# Changing a nanobody against MJ0572

The surface that this nanobody covers is built almost entirely from helices, with aromatic and aliphatic side chains lying among polar and charged ones. It belongs to MJ0572, an uncharacterized protein from Methanocaldococcus jannaschii.

Target sequence: MDENIKKAEYYYKKGVEVGNKGDVEKALEYFNKAIELNPFYRDAWFNKALALRILGRYEEARECFFRGLAVEKHLTHKKYNSDDEK

Starting nanobody: QVQLVESGGGMVQPGGSLRLSCAASGFTLSDADMSWVRRAPGKGPEWVSTIYADDGTTNYADSVKGRFTISRDNAKNTLYLQMNSLKPEDTALYYCAAADLSRFRIHWGQGTQVTVSS

Predicted structure:
């Protein structure tokens, strides 16, 4: 479990790195890998949306943004049921 | 260095109007896709509206279409949300967000509270 979360963070960071260098299609691949390992990775969903937006895939980008928001709603529910406010 | 500061929230009666502002610093506001997102009590964030960097095209959630208008003033580096015909279900903490396409990052403000009640 923790290994998948840490691996998702690795792929997320690789996606940001290559995207900042202009390789947006590779960034999208890395964000997809991060989401596969951790479907609740809010920032990976948001950055997938940004990658799709840059590639001109606006409808897909908006859907990924909505999924990022939905993940935040899920985590907020857990925060109300636990002391995770920080 | 990017900073987004929302203001203009308050208490208003149903049917009333408010205009929210989001002052941006550390980047040129028209270079980013700008969005308003709201969080109602006990709920997760809900997208409200976006104004796109490239052509200024706007888009709205169905729940606010015809009532809310997103706009920007590039000279003041400020984003606006004009909210008309307010309803109790519009009660929420309203955030502006900047999509930094060059850095794969979304920047968030701290929010401004809108309360719609009798």
């Amino acid at each position: 479990m923790d290994e998948n979360i840490k691996k998702a963070e690795y792929y997320y960071k690789k996606g940001v790195e290559v995207g900042n260098k202009g390789d947006v299609e590779k960034a999208l691949e890395y964000f997809n890998k991060a989401i596969e390992l951790n479907p609740f990775y809010r920032d990976a969903w948001f950055n997938k949306a940004l990658a799709l937006r840059i590639l001109g895939r606006y409808e897909e980008a908006r859907e990924c943004f909505f999924r990022g928001l939905a993940v935040e709603k899920h985590l907020t529910h857990k925060k109300y049921n636990s002391d995770d406010e920080k | 260095q990017v900073q987004l500061v929302e203001s203009g929230g308050g208490m208003v009666q149903p049917g009333g109007s408010l205009r929210l502002s989001c002052a941006a610093s550390g980047f040129t506001l028209s270079d980013a896709d700008m969005s308003w997102v709201r969080r109602a009590p006990g709920k997760g964030p809900e997208w409200v509206s976006t104004i796109y960097a490239d052509d200024g095209t706007t888009n709205y959630a169905d729940s606010v279409k015809g009532r809310f208008t997103i706009s920007r003033d590039n000279a003041k580096n400020t984003l606006y949300l004009q909210m008309n015909s307010l309803k109790p279900e519009d009660t929420a903490l309203y955030y502006c967000a900047a999509a930094d396409l060059s850095r794969f990052r979304i920047h968030w403000g701290q929010g401004t509270q809108v309360t719609v009640s009798s």

Every structure here, and the effect of every change, comes from computational prediction rather than measurement. Changes are always to the binder, and each design is built on and compared with the current lead, the best design so far.

## Y52F

In CDR2 of the starting binder, Y52 only grazes target R53 and R62. With phenylalanine there, the design ranks lower and is set aside. It cannot be placed reliably on the target, which suggests that the tyrosine hydroxyl is useful in this polar neighborhood.

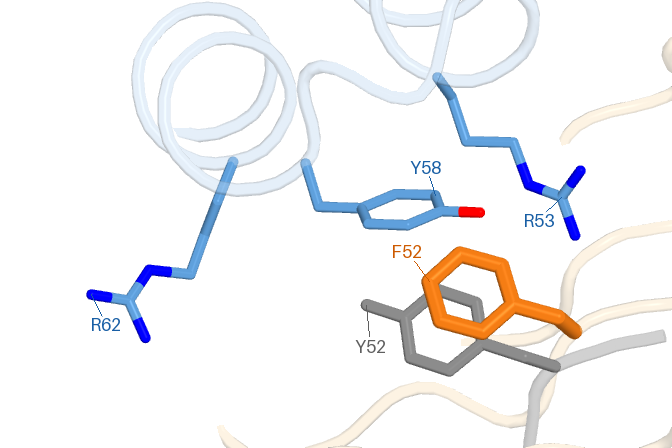
Y52F near target R53, Y58 and R62, with the old side chain gray, the new one orange and target residues blue. Only one of the repeated predictions is pictured each time, with dashes for its possible hydrogen bonds; the discussion ignores those that don't recur across predictions.

## S102Y

Binder S102, in CDR3, makes marginal contact with target N20. Predicted affinity rises with tyrosine, and this design becomes the current lead. The ring rests against target I54, although one substitution cannot establish that this contact causes the gain.

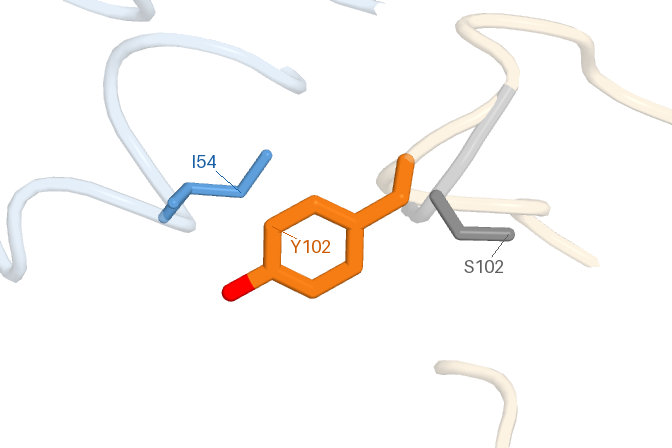
S102Y with target I54.

## Y102A

Alanine removes the binder ring that lies on target I54. The design ranks about level with the current lead, so Y102 stays. A102 just reaches target N20, and the binder shifts, trading several contacts. Since the ring is dispensable, its packing is a doubtful explanation for the earlier gain.

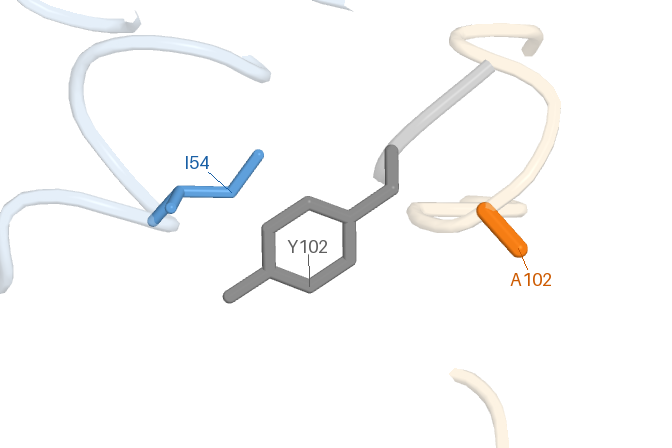
Y102A with target I54.

## Y52N + T57I + Y102R

In the current lead, binder Y52 lies against target R53 and binder Y102 against target I54, while T57 in CDR2 has no consistent partner. The triple change is probably a poorer predicted binder and is not kept. N52 hydrogen-bonds to target Y58, but neither I57 nor R102 engages steadily. Binder L101 also loses target L50 and I54, so lost hydrophobic packing may outweigh the new bond.

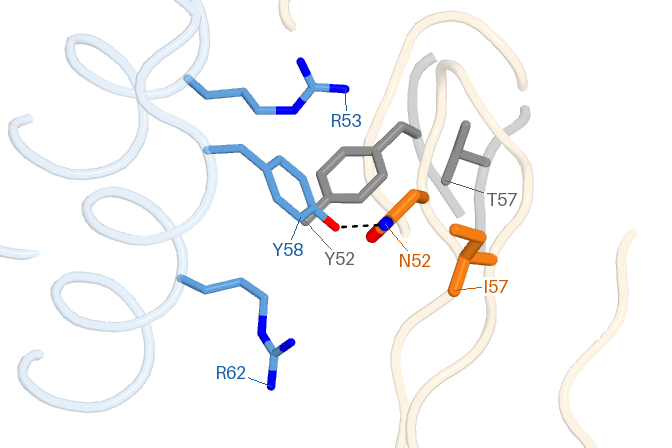
Y52N and T57I with target R53, Y58 and R62.

## Y52R + D100N

Binder Y52 leans on target R53, and D100 in CDR3 brushes target L50. Changing both ranks slightly higher, and the pair joins S102Y in the current lead. R52 lies against target Y58, while N100 remains at the fringe of target L50. Arginine often pairs well with an aromatic ring, but the small gain could equally come from removing the aspartate's charge.

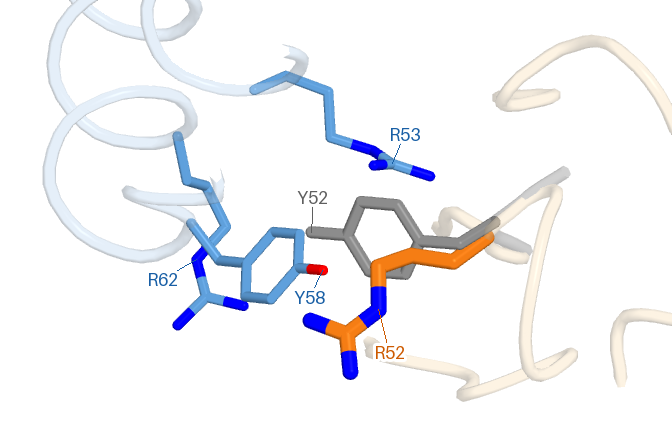
Y52R with target R53, Y58 and R62.

## R52W + R105G + I106V

Binder R52 contacts target Y58. In CDR3, R105 skims target N47 and L50, and I106 sits on target F46 and F65. Predicted affinity falls sharply when all three change, and the current lead stands. No reliable binding arrangement emerges. Extra bulk at 52 or a loop loosened by glycine could be responsible.

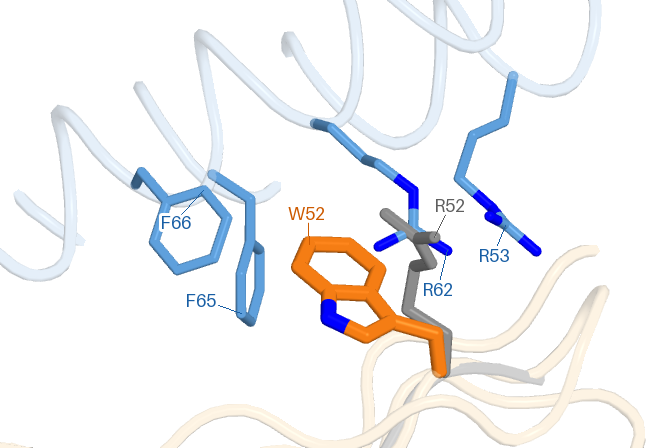
R52W with target R53, R62, F65 and F66, the old binder laid onto the new pose.

## D54Y + N59Q + F104S

Binder D54 forms a salt bridge with target R53, and binder N59 hydrogen-bonds to target R62. F104 in CDR3 nestles among target V16, G19, F31, N47, L50, A51 and I54. This design ranks far lower and is dropped, with its position on the target uncertain. Serine cannot fill a largely hydrophobic pocket as phenylalanine does, a likely cost, though losing the salt bridge may matter too.

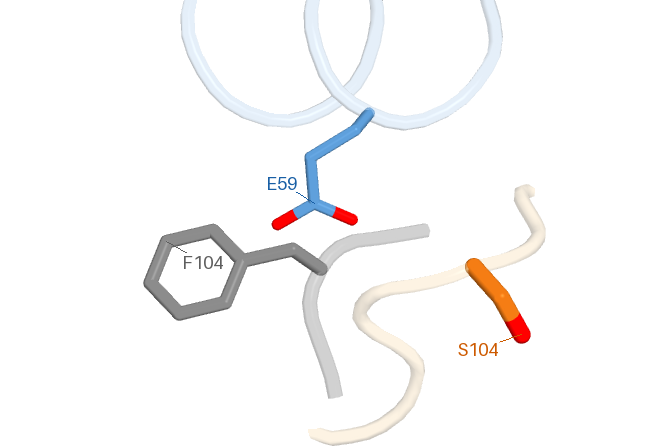
F104S with target E59, the old binder superimposed on the new pose.

## R52W + N59D + F104I

These changes replace the binder's partners for target Y58, target R62 and the hydrophobic pocket, respectively. The result is a much poorer predicted binder, and none is kept. The modelled complex is too uncertain to read contacts from. Isoleucine is hydrophobic but may fit the pocket less well than a flat ring; the two accompanying changes leave that unproven.

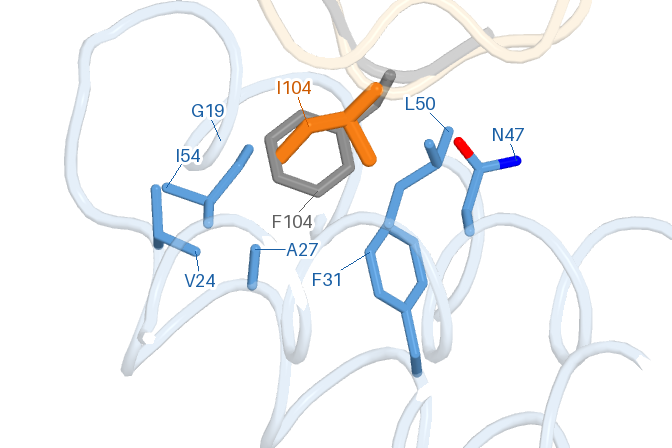
F104I with target G19, V24, A27, F31, N47, L50 and I54.

## Y102R

Binder Y102 now has only a glancing contact with target N20. Arginine leaves predicted affinity essentially unchanged, and the current lead keeps tyrosine. R102 finds no steady partner; elsewhere, binder G42 and K43 reach target H77 while binder W47 loses target F65. With alanine and arginine both matching tyrosine, position 102 seems permissive.

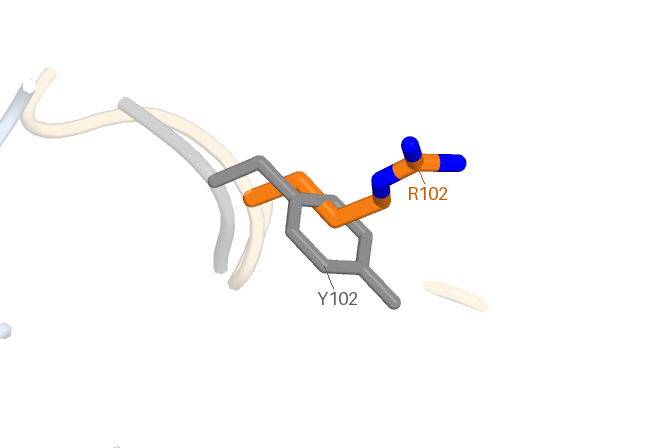
Y102R, with no target residue close enough to draw.

## R52F

Here the only change is to binder R52, the neighbor of target Y58. The design ranks far lower, so arginine stays. As with Y52F, no dependable placement is found. Phenylalanine has now lost to both tyrosine and arginine as a single change, suggesting that this site near two target arginines prefers a side chain with a polar tip.

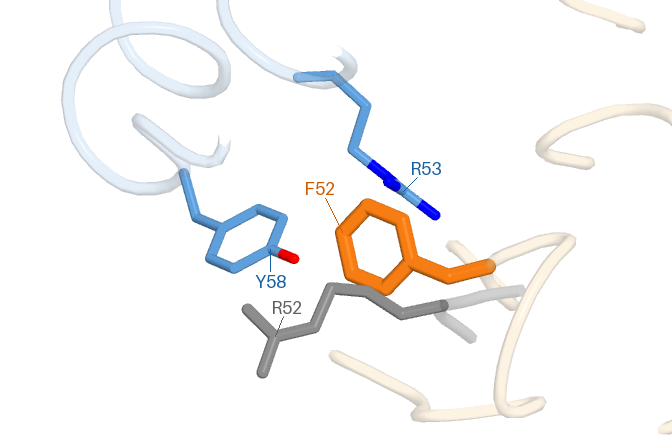
R52F with target R53 and Y58.

## N59Q + A99Y + L101V

Binder N59 hydrogen-bonds to target R62, while in CDR3, A99 touches target L50 and L101 lies along target R53. Predicted affinity drops steeply, and the changes are discarded. There is no trustworthy complex to inspect. Tyrosine may crowd the space that alanine occupies, but the longer amide or shorter valine could also contribute.

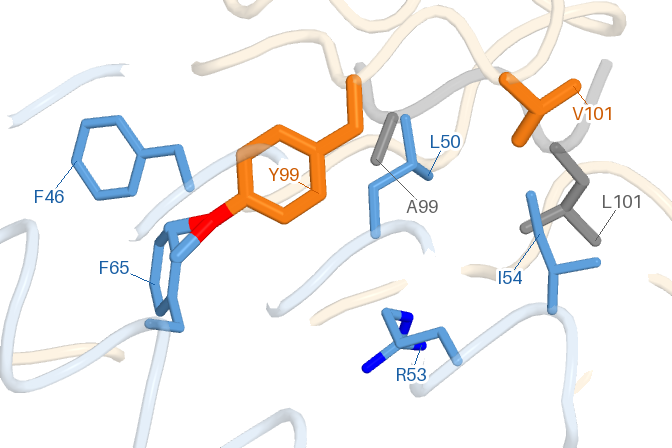
L101V and A99Y with target F46, L50, R53, I54 and F65.

## I106L

Binder I106 spans target F46 and F65. Its isomer leucine makes a poorer predicted binder and is not adopted. L106 keeps target F46 but loses F65, and new contacts elsewhere, including binder Q1 with target E85, do not compensate. Because the size is the same, side-chain shape is the likely issue.

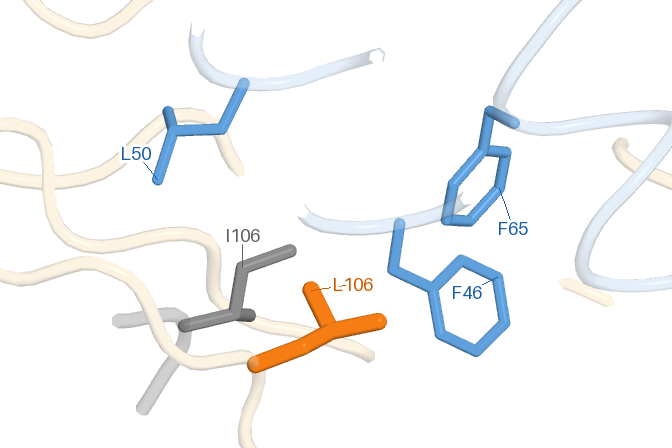
I106L with target F46, L50 and F65.

## A53G + I106V

Binder A53, in CDR2, is just within reach of target R53, and binder I106 again starts on target F46 and F65. The ranking hardly moves, leaving the current lead in place. G53 stays peripheral and V106 touches only target F46, as the binder shifts and its R105 backbone hydrogen-bonds to target N47.

Valine and leucine both give up target F65, so that loss alone cannot explain leucine's result. Branching at the beta carbon, shared by valine and isoleucine, may be what suits this position.

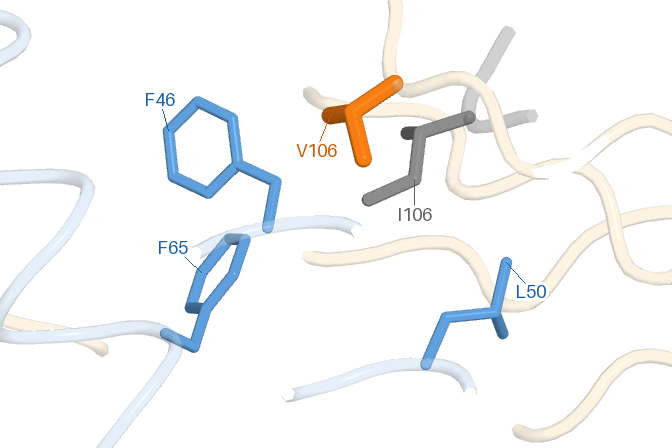
I106V with target F46, L50 and F65.

## L29I + A53G + T57I

Neither binder L29, in CDR1, nor binder T57 touches the target consistently, and binder A53 only grazes target R53. Together the changes raise predicted affinity, and all three enter the current lead. The new residues engage no more than the old ones, and binder I106 even loses target F65. The contacts do not explain this gain; an effect on loop conformation is possible.

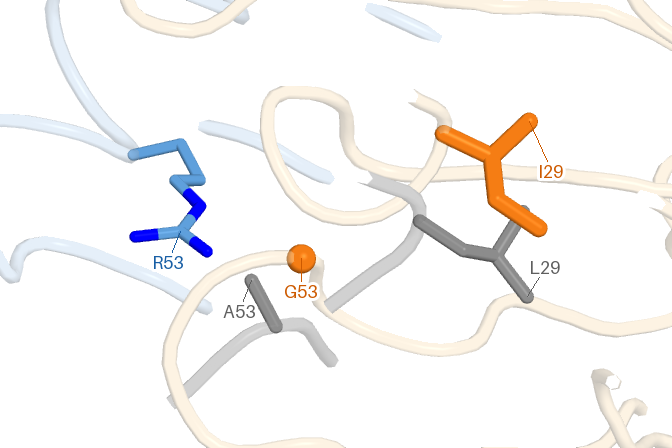
A53G and L29I with target R53.

## N100E + R105G + I106V

Binder N100 lightly touches target L50, binder R105 skims target N47 and L50, and binder I106 rests on target F46. This combination ranks far below the current lead and is rejected. E100 and V106 keep those contacts, and the G105 backbone hydrogen-bonds to target N47. Elsewhere, framework packing on target F65 and L69 is rearranged, and binder R52 approaches the like-charged target R62.

Valine was tolerated alongside A53G, so suspicion falls more on the added negative charge or the flexible glycine.

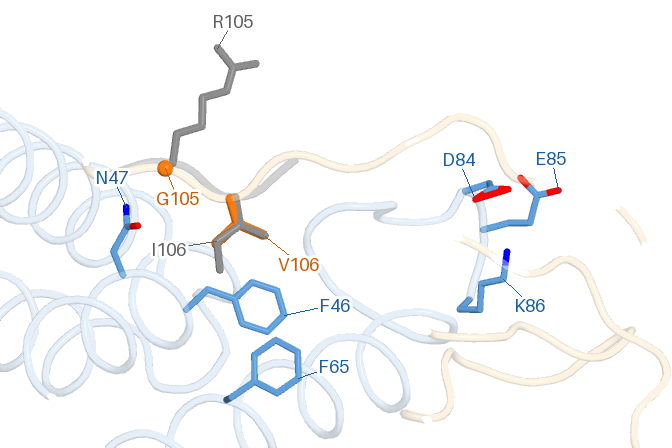
R105G and I106V with target F46, N47, F65, D84, E85 and K86.

## R52E + L101F + F104L

Binder R52 now lies against target Y58 and, despite their shared charge, target R53. Binder L101 also touches target R53, while binder F104 fills the pocket and makes backbone hydrogen bonds to target N20 and N47. Replacing all three gives a far poorer predicted binder, and the current lead is retained. Its placement is unresolved. Losing the pocket's ring is again a plausible cause, inseparable here from the charge reversal at 52 and the added bulk at 101.

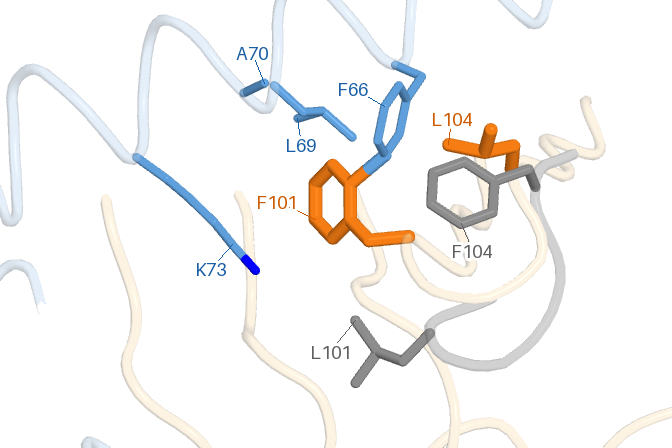
F104L and L101F with target F66, L69, A70 and K73, the old binder overlaid on the new pose.

## L29I + Y52R + A53G + T57I + D100N + S102Y

The best design overall carries these six changes. It ranks far higher than the starting nanobody, although its interface is predicted with only moderate confidence.

Final sequence: QVQLVESGGGMVQPGGSLRLSCAASGFTISDADMSWVRRAPGKGPEWVSTIRGDDGITNYADSVKGRFTISRDNAKNTLYLQMNSLKPEDTALYYCAAANLYRFRIHWGQGTQVTVSS

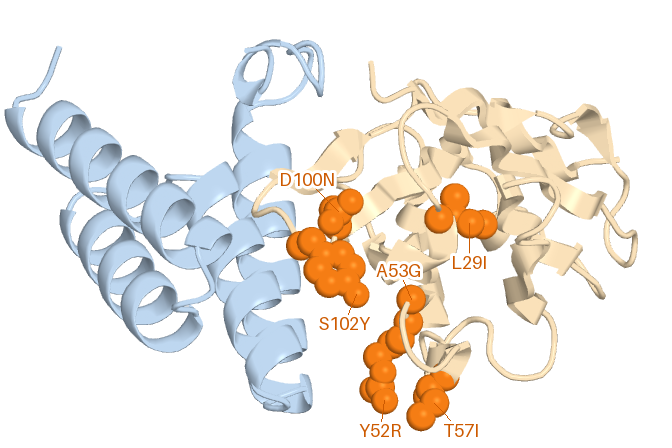
The final complex, with the target pale blue, the binder pale orange and side chains that differ from the start as orange spheres.

## What this target wants from a binder

The predictions favor phenylalanine at binder position 104, seated in the pocket around target F31, L50 and I54. Every design replacing it ranks far lower, though always with other changes present. Binder V37, P45, W47 and W108 cover a second hydrophobic area that includes target F46, F65 and L69, and are never varied. Next to them, binder position 106 favors isoleucine over leucine and appears to tolerate valine.

Around target R53, the modelled interface keeps salt bridges from binder D33 and D54 and packing from binder L101. Binder position 52 does well with arginine or tyrosine and poorly with phenylalanine. Position 102 accepts tyrosine, alanine or arginine, with the original serine less favored.

The predictions also argue for caution with tryptophan or glutamate at binder position 52, tyrosine at 99 and glycine at 105, each seen only in combinations that rank far lower. They favor preserving the hydrophobic core and the acidic partners of target R53 while varying the residues around them.